Scientist: The binder covers a patch of strands and loops on the DUF1541 domain-containing protein from Piscibacillus halophilus, where isoleucines and methionines lie among polar and charged side chains.

The target sequence is MPTYPVGSNAISQADHMGGMMENVEVTIVAAYETTAYATTYTSTNTGITIEEHKWIVQEEFLDVGEGKLEKGTKVHTNAEDMKGMKDTIHNIDFSLSTTVYMVNFNLPNGRKVTNHKWVVEEELESLE

The starting minibinder, 65 residues long, is MDELEEAMQAAKTFLKRNGVSSSLLKGVIGAATVKEFKKDFRKEIKKLSKDIQKKAKELLDAFDD

This is the structural model for those sequences.
């Protein structure tokens, strides 16, 4: 059973999305164990390099098999987490083999986000 | 959750590369549009060096509003 069961709530301390997920209550929609990667890539939308994007999971990389990807490996992804990410080459910065969560939450501007991928267990805290 | 998210992450990378604390982004996380983000970010960087402000303009010009 995952630390944060599906349907439960937690507090995100994730520094993703430029900080829009910090200290935010999230609802757990899905959970499973995999390897999550922080990666650096260049956006096809703007040409800007995004460093240490968190997180892309093992299953989202093309043609990499099941082996853990080493730091500095260049891999392709079909992930569309952000505009300009589809079909980009990612340089692996680091990884974490852990439970990853799909979550629902509200942005600081009030907009609802559903089925957001991914937050790792390390980034969540219990409601207390 | 598309171009605004990219803008926020690009700003985070920019601040890191220029030795500026990411806490500056707290002043912009409430933006609902890229246009609002650009306005808020420009306001936050005004107190930084002219060199950083010029580089920030190049960053912001990459995003349509």
């Amino acid at each position: 059973m995952p630390t944060y069961p599906v349907g439960s709530n937690a507090i995100s301390q994730a520094d993703h999305m430029g900080g829009m997920m910090e200290n935010v209550e999230v609802t757990i929609v899905a959970a499973y164990e995999t390897t999550a990667y922080a990666t650096t890539y260049t956006s096809t939308n703007t040409g800007i390099t995004i460093e240490e994007h968190k997180w892309i999971v093992q299953e989202e990389f093309l043609d990499v098999g099941e082996g853990k990807l080493e730091k500095g490996t260049k891999v392709h992804t079909n992930a569309e987490d952000m505009k300009g990410m589809k079909d980009t080459i990612h340089n692996i910065d680091f990884s974490l083999s852990t439970t990853v969560y799909m979550v629902n939450f509200n942005l600081p501007n009030g907009r609802k986000v559903t089925n957001h991928k991914w937050v790792v267990e390390e980034e969540l805290e219990s409601l207390e | 959750m598309d171009e605004l998210e990219e803008a926020m992450q690009a700003a985070k990378t920019f601040l890191k590369r220029n030795g500026v604390s990411s806490s500056l982004l707290k002043g912009v996380i409430g933006a609902a549009t890229v246009k609002e983000f650009k306005k808020d970010f420009r306001k936050e960087i005004k107190k930084l060096s002219k060199d950083i402000q010029k580089k920030a303009k190049e960053l912001l010009d990459a995003f349509d509003d």

Colleague: None of these binders has been made or assayed, so all structures and outcomes are predictions.

Scientist: What happens with glutamate 6 to serine, lysine 12 to alanine and lysine 16 to arginine, all in the binder's first helix?

Colleague: That design ranks far lower than the start. Originally, Glu6 hydrogen-bonds to the target's Ser43, Asn45 and Thr46, while Lys12 and Lys16 form salt bridges with target Asp15 and Glu52. The mutant cannot be placed reliably, so its contacts are unknown.

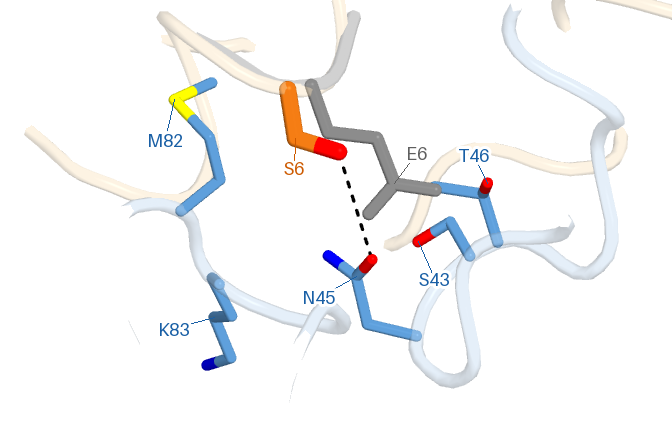
Glutamate 6 to serine, with the old side chain gray, the new one orange, and target residues including Ser43, Asn45 and Thr46 blue. Each close-up shows one of several predicted models, with close polar atoms joined by dashes; some don't hold up in repeat predictions, and the text doesn't count them.

Scientist: And lysine 16 to arginine, arginine 17 to glutamate and leucine 59 to tyrosine?

Colleague: These are expected to reduce affinity sharply, and the binding geometry becomes uncertain. Arg17 normally pairs with target Glu51, and Leu59, in the fourth helix, rests against target Ile48. Charge repulsion or crowding could contribute.

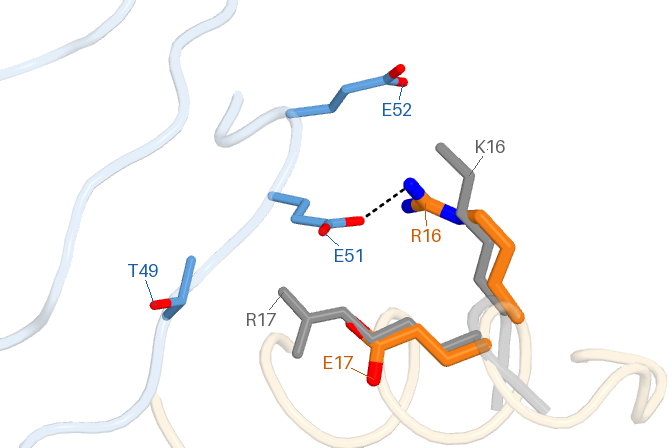
Lysine 16 to arginine and arginine 17 to glutamate, near target Glu51 and Glu52.

Scientist: What about glycine 30 to glutamine with phenylalanine 63 to tryptophan, both in loops?

Colleague: The pair ranks lower, with no dependable placement. Gly30 only grazes target Asn109, whereas Phe63 lies against target Thr46 and Ile48, where a larger ring may fit poorly.

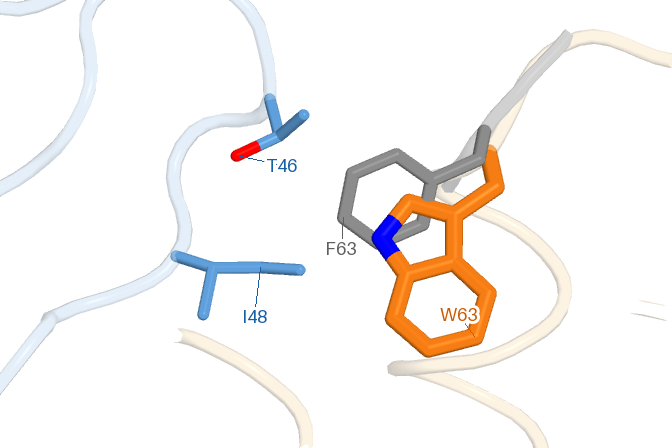
Phenylalanine 63 to tryptophan, beside target Thr46 and Ile48.

Scientist: What does glutamate 6 to alanine do alone?

Colleague: It is expected to reduce affinity greatly. No trustworthy complex emerges, but a methyl group cannot hydrogen-bond to target Ser43, Asn45 and Thr46, which suggests that the glutamate anchors the helix there.

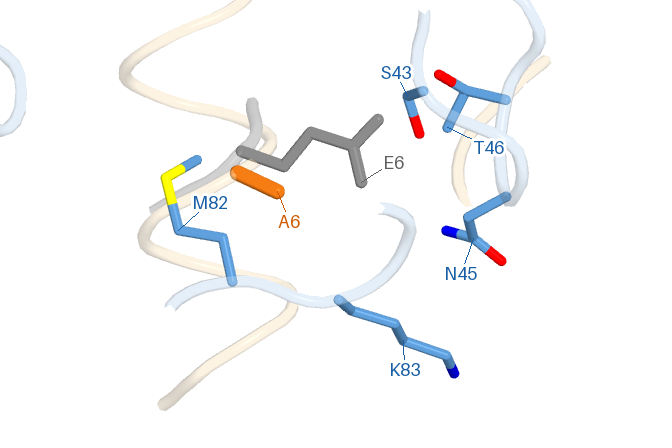
Glutamate 6 to alanine, facing target Ser43, Asn45 and Thr46.

Scientist: How about arginine 17 to glycine, leucine 59 to lysine and phenylalanine 63 to methionine?

Colleague: This ranks far lower, so the start remains the working design. The new contacts are uncertain, but glycine cannot keep the salt bridge to target Glu51, and the other mutations may disturb the hydrophobic cover over target Ile48.

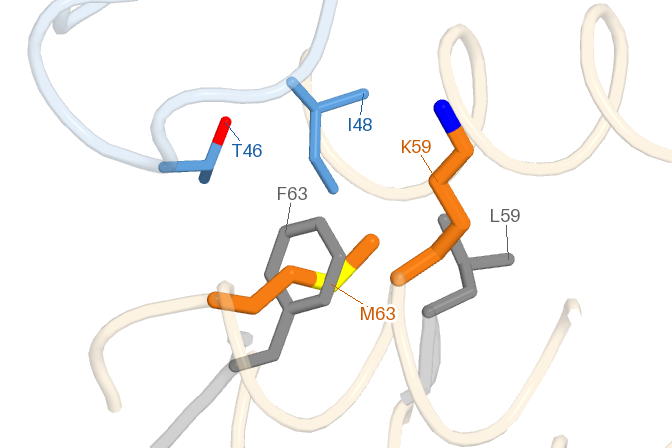
Phenylalanine 63 to methionine and leucine 59 to lysine, near target Thr46 and Ile48.

Scientist: And lysine 12 to glutamine, threonine 13 to glutamine and alanine 62 to lysine?

Colleague: That ranks higher and becomes the working design. Gln12 gives up the salt bridge to target Asp15 but keeps the hydrogen bond to its backbone, adding another to the backbone of target Gly18. Gln13 bonds to the target backbone at Thr49 as well as Glu51, and Lys62 touches target Ile48 as alanine did. The added bonds may outweigh the losses, which include Lys16's salt bridge, though no single mutation can be credited.

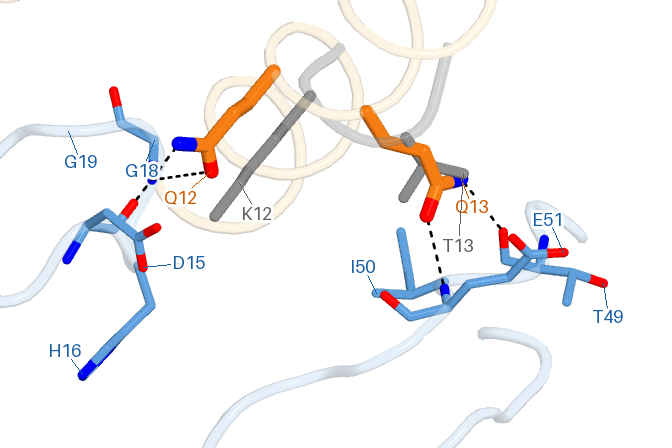
Threonine 13 to glutamine and lysine 12 to glutamine, with target Asp15, Gly18, Thr49 and Glu51.

Scientist: What about phenylalanine 63 to tyrosine?

Colleague: It ranks lower than the working design. Either ring sits against target Thr46 and Ile48, so the local contacts don't explain it. Elsewhere, binder Glu3 loses a salt bridge to target Lys83, and Met1 leaves target Leu107.

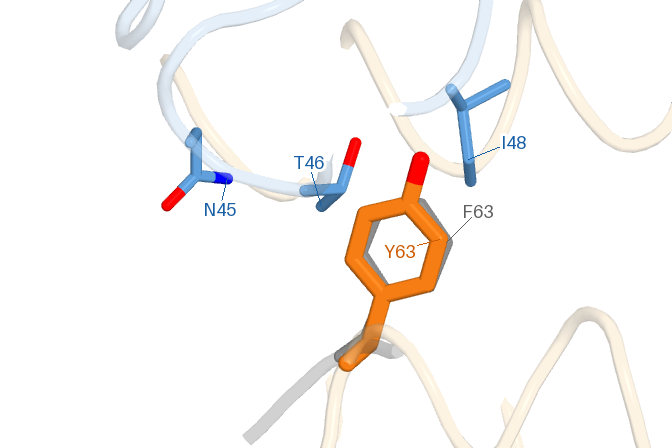
Phenylalanine 63 to tyrosine, beside target Asn45, Thr46 and Ile48.

Scientist: How do glutamate 5 to tyrosine, glutamine 9 to leucine and phenylalanine 63 to lysine fare?

Colleague: Together they rank far lower, without a reliable bound structure. Glu5 ordinarily lies against target Met17 and Met82, and Gln9 hydrogen-bonds to target His53. Leucine cannot make that bond, and lysine removes the ring beside target Ile48; either might matter.

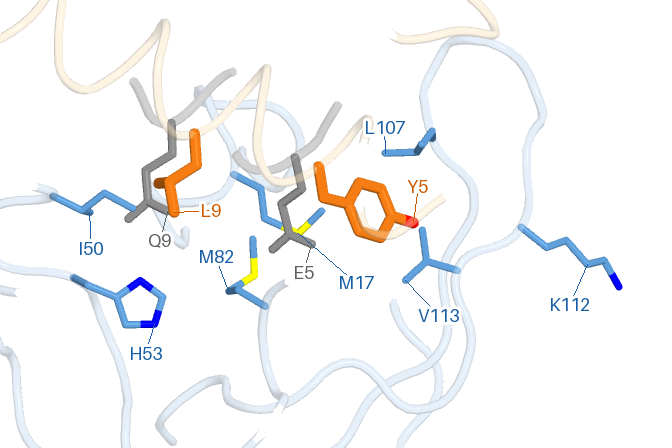
Glutamate 5 to tyrosine and glutamine 9 to leucine, near target Met17, Ile50, His53 and Met82.

Scientist: And methionine 1 to aspartate with glutamine 9 to glutamate?

Colleague: They are expected to enhance affinity, and both are carried forward. Asp1 has no steady partner, whereas Met1 touched target Met17 and Leu107. Glu9 keeps the contact with target Ile50 and the hydrogen bond to target His53, and now also leans against that histidine. A carboxylate may suit the imidazole better, but the two mutations aren't separated. Binder Gly30 also gains a backbone hydrogen bond to target Asn109.

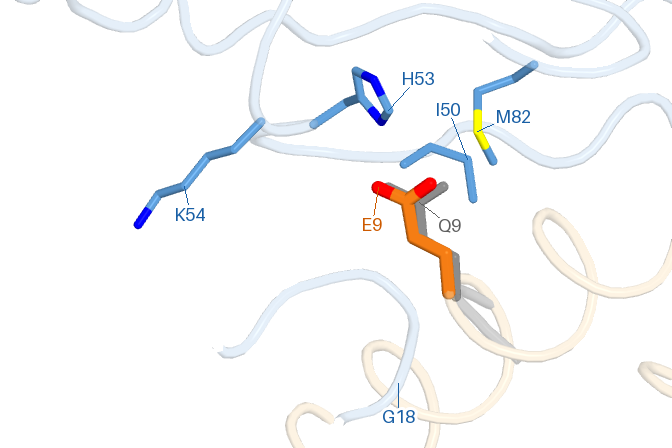
Glutamine 9 to glutamate, with target Ile50, His53 and Lys54.

Scientist: What does glutamate 3 to glutamine do?

Colleague: It ranks higher and joins the working design. This residue, early in the first helix, still rests against target Lys83 but trades their salt bridge for a hydrogen bond to target Asn45. The amide plausibly reinforces the polar site that Glu6 already holds.

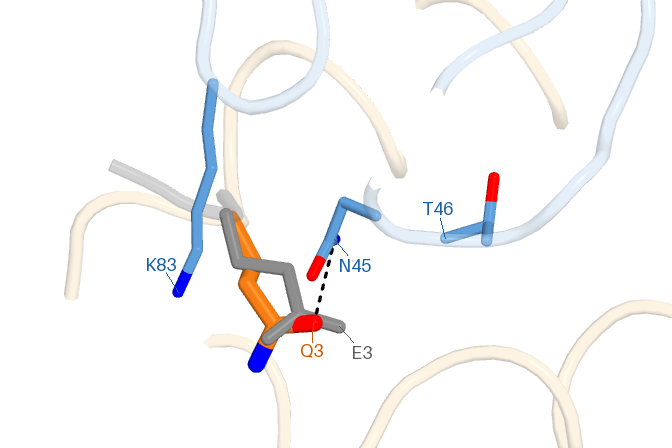
Glutamate 3 to glutamine, near target Asn45, Thr46 and Lys83.

Scientist: What about glutamate 5 to proline, glutamate 6 to aspartate and arginine 17 to leucine?

Colleague: That design ranks far lower. The shorter Asp6 abandons target Ser43, Asn45 and Thr46 for Lys83, so reach seems to matter beyond charge. Leu17 loses the salt bridge to target Glu51, while Pro5 loses touch with target Met82 and may strain the helix.

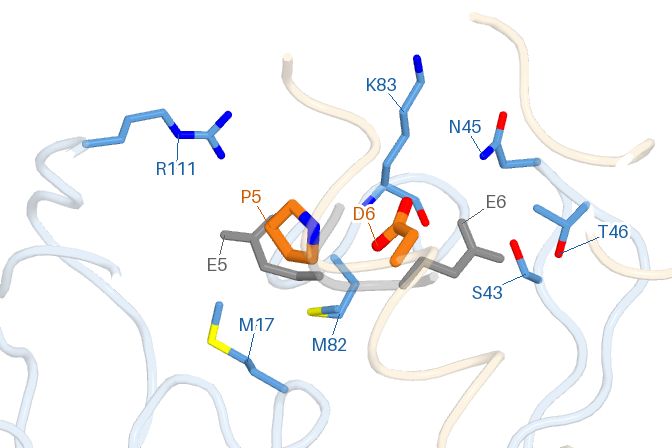
Glutamate 6 to aspartate and glutamate 5 to proline, with target Met17, Ser43, Asn45, Thr46 and Lys83.

Scientist: And aspartate 1 to glutamine, aspartate 2 to tryptophan and glutamate 9 to tyrosine?

Colleague: They are expected to reduce affinity substantially. Position 1 stays marginal, but Trp2 reaches target Met17, Met20, Leu107 and Val113, and Tyr9 hydrogen-bonds to target His16 and the Lys54 backbone. These apparently cannot replace the lost polar links from Asp2, Gln3 and Glu9 to target Lys83, Asn45 and His53, respectively.

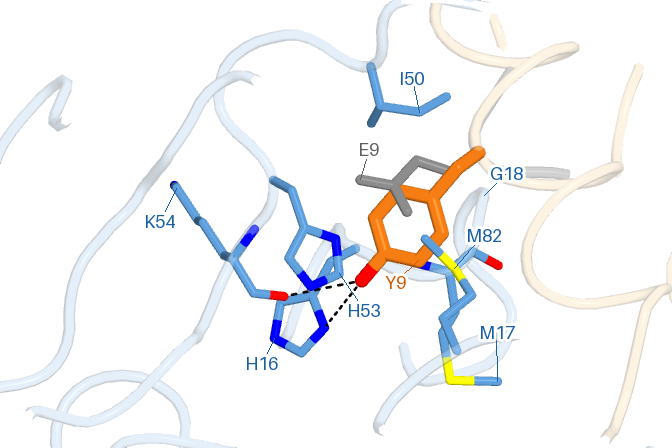
Glutamate 9 to tyrosine, among target His16, Met17, His53, Lys54 and Met82.

Scientist: How does arginine 17 to lysine compare?

Colleague: It ranks about the same, and arginine stays. Both form the salt bridge with target Glu51, suggesting that either positive group serves.

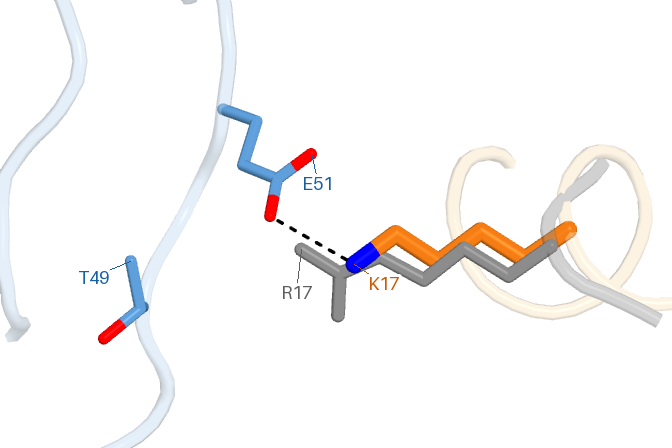
Arginine 17 to lysine, beside target Thr49 and Glu51.

Scientist: What about aspartate 2 to glutamate, glutamate 5 to methionine and leucine 25 to threonine?

Colleague: The combination ranks far lower. Glu2 exchanges the salt bridge to target Lys83 for a bond between backbones, Met5 adds contact with target Met20, and Thr25, in the second helix, gains a hydrogen bond to target Gly18. However, binder Met8 leaves target Gly18 and Met20, and Gln13 loses its bond to target Thr49. The new contacts may displace more useful ones.

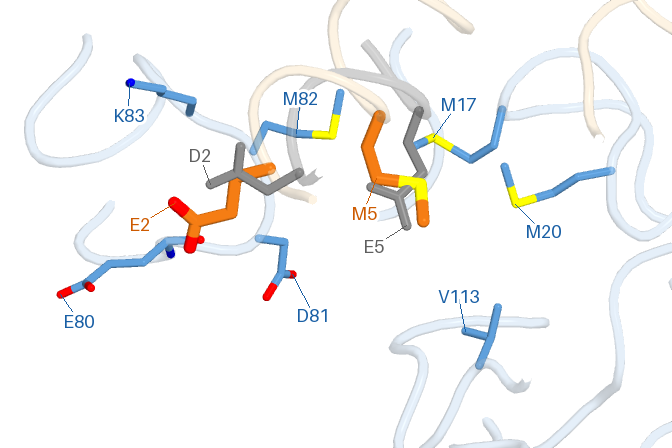
Glutamate 5 to methionine and aspartate 2 to glutamate, near target Met17, Met20, Met82 and Lys83.

Scientist: And aspartate 2 to tryptophan, glutamate 9 to serine and arginine 17 to lysine?

Colleague: A large reduction in affinity is expected. Trp2 touches target Lys83 without pairing with its charge, and little Ser9 no longer reaches target Ile50 or His53. Lys17 keeps its salt bridge and is neutral alone, which points toward the other two mutations.

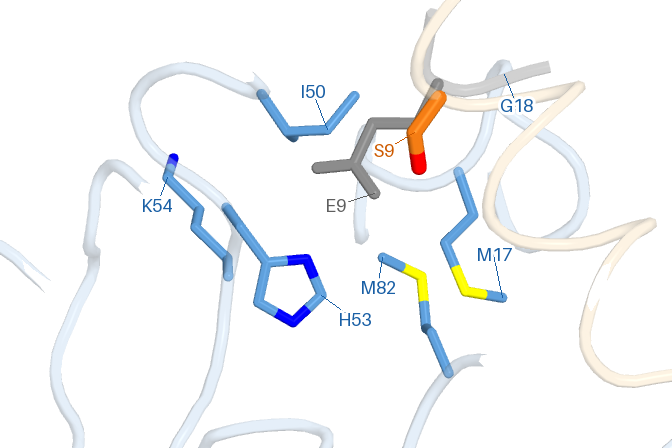
Glutamate 9 to serine, with target Met17, Ile50, His53 and Met82.

Scientist: What does isoleucine 29 to valine do?

Colleague: Predicted affinity is essentially unchanged, and isoleucine is kept. The shorter loop residue loses contact with target Met20 and just brushes target Pro108, so that packing seems dispensable.

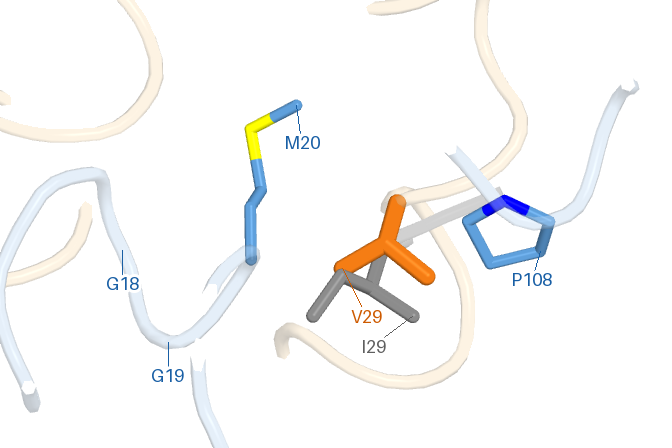
Isoleucine 29 to valine, near target Met20 and Pro108.

Scientist: Which design ranks highest overall?

Colleague: The one carrying Asp1, Gln3, Glu9, Gln12, Gln13 and Lys62. It ranks far higher than the start, with a confidently predicted interface.

Its sequence is DDQLEEAMEAAQQFLKRNGVSSSLLKGVIGAATVKEFKKDFRKEIKKLSKDIQKKAKELLDKFDD

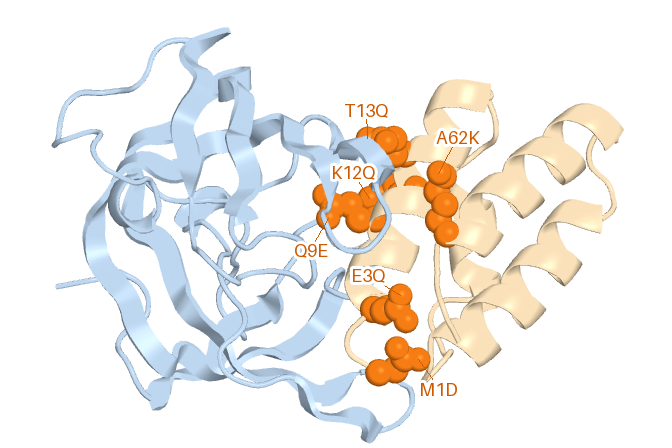
The final complex, with the target pale blue, the binder pale orange, and side chains that differ from the start as orange spheres.

Scientist: So what does this target want from a binder?

Colleague: The predictions favor a first helix bearing long polar side chains. The clearest case is Glu6, facing target Ser43, Asn45 and Thr46, with Gln3 alongside. Glu9 at target His53, Gln12 and Gln13 along the target backbone, and Asp2 at target Lys83 are also favored, though only on evidence from combined mutations. Position 17 suits a positive charge opposite target Glu51.

For packing, they favor keeping Met8 against target Gly18 and Met20, and Leu59 and Phe63 over target Ile48, with phenylalanine preferred to tyrosine at 63. They argue against shortening Glu6 or Glu9, removing the positive charge at 17, or trading polar anchors for bulky hydrophobic groups, even when those touch more of the target.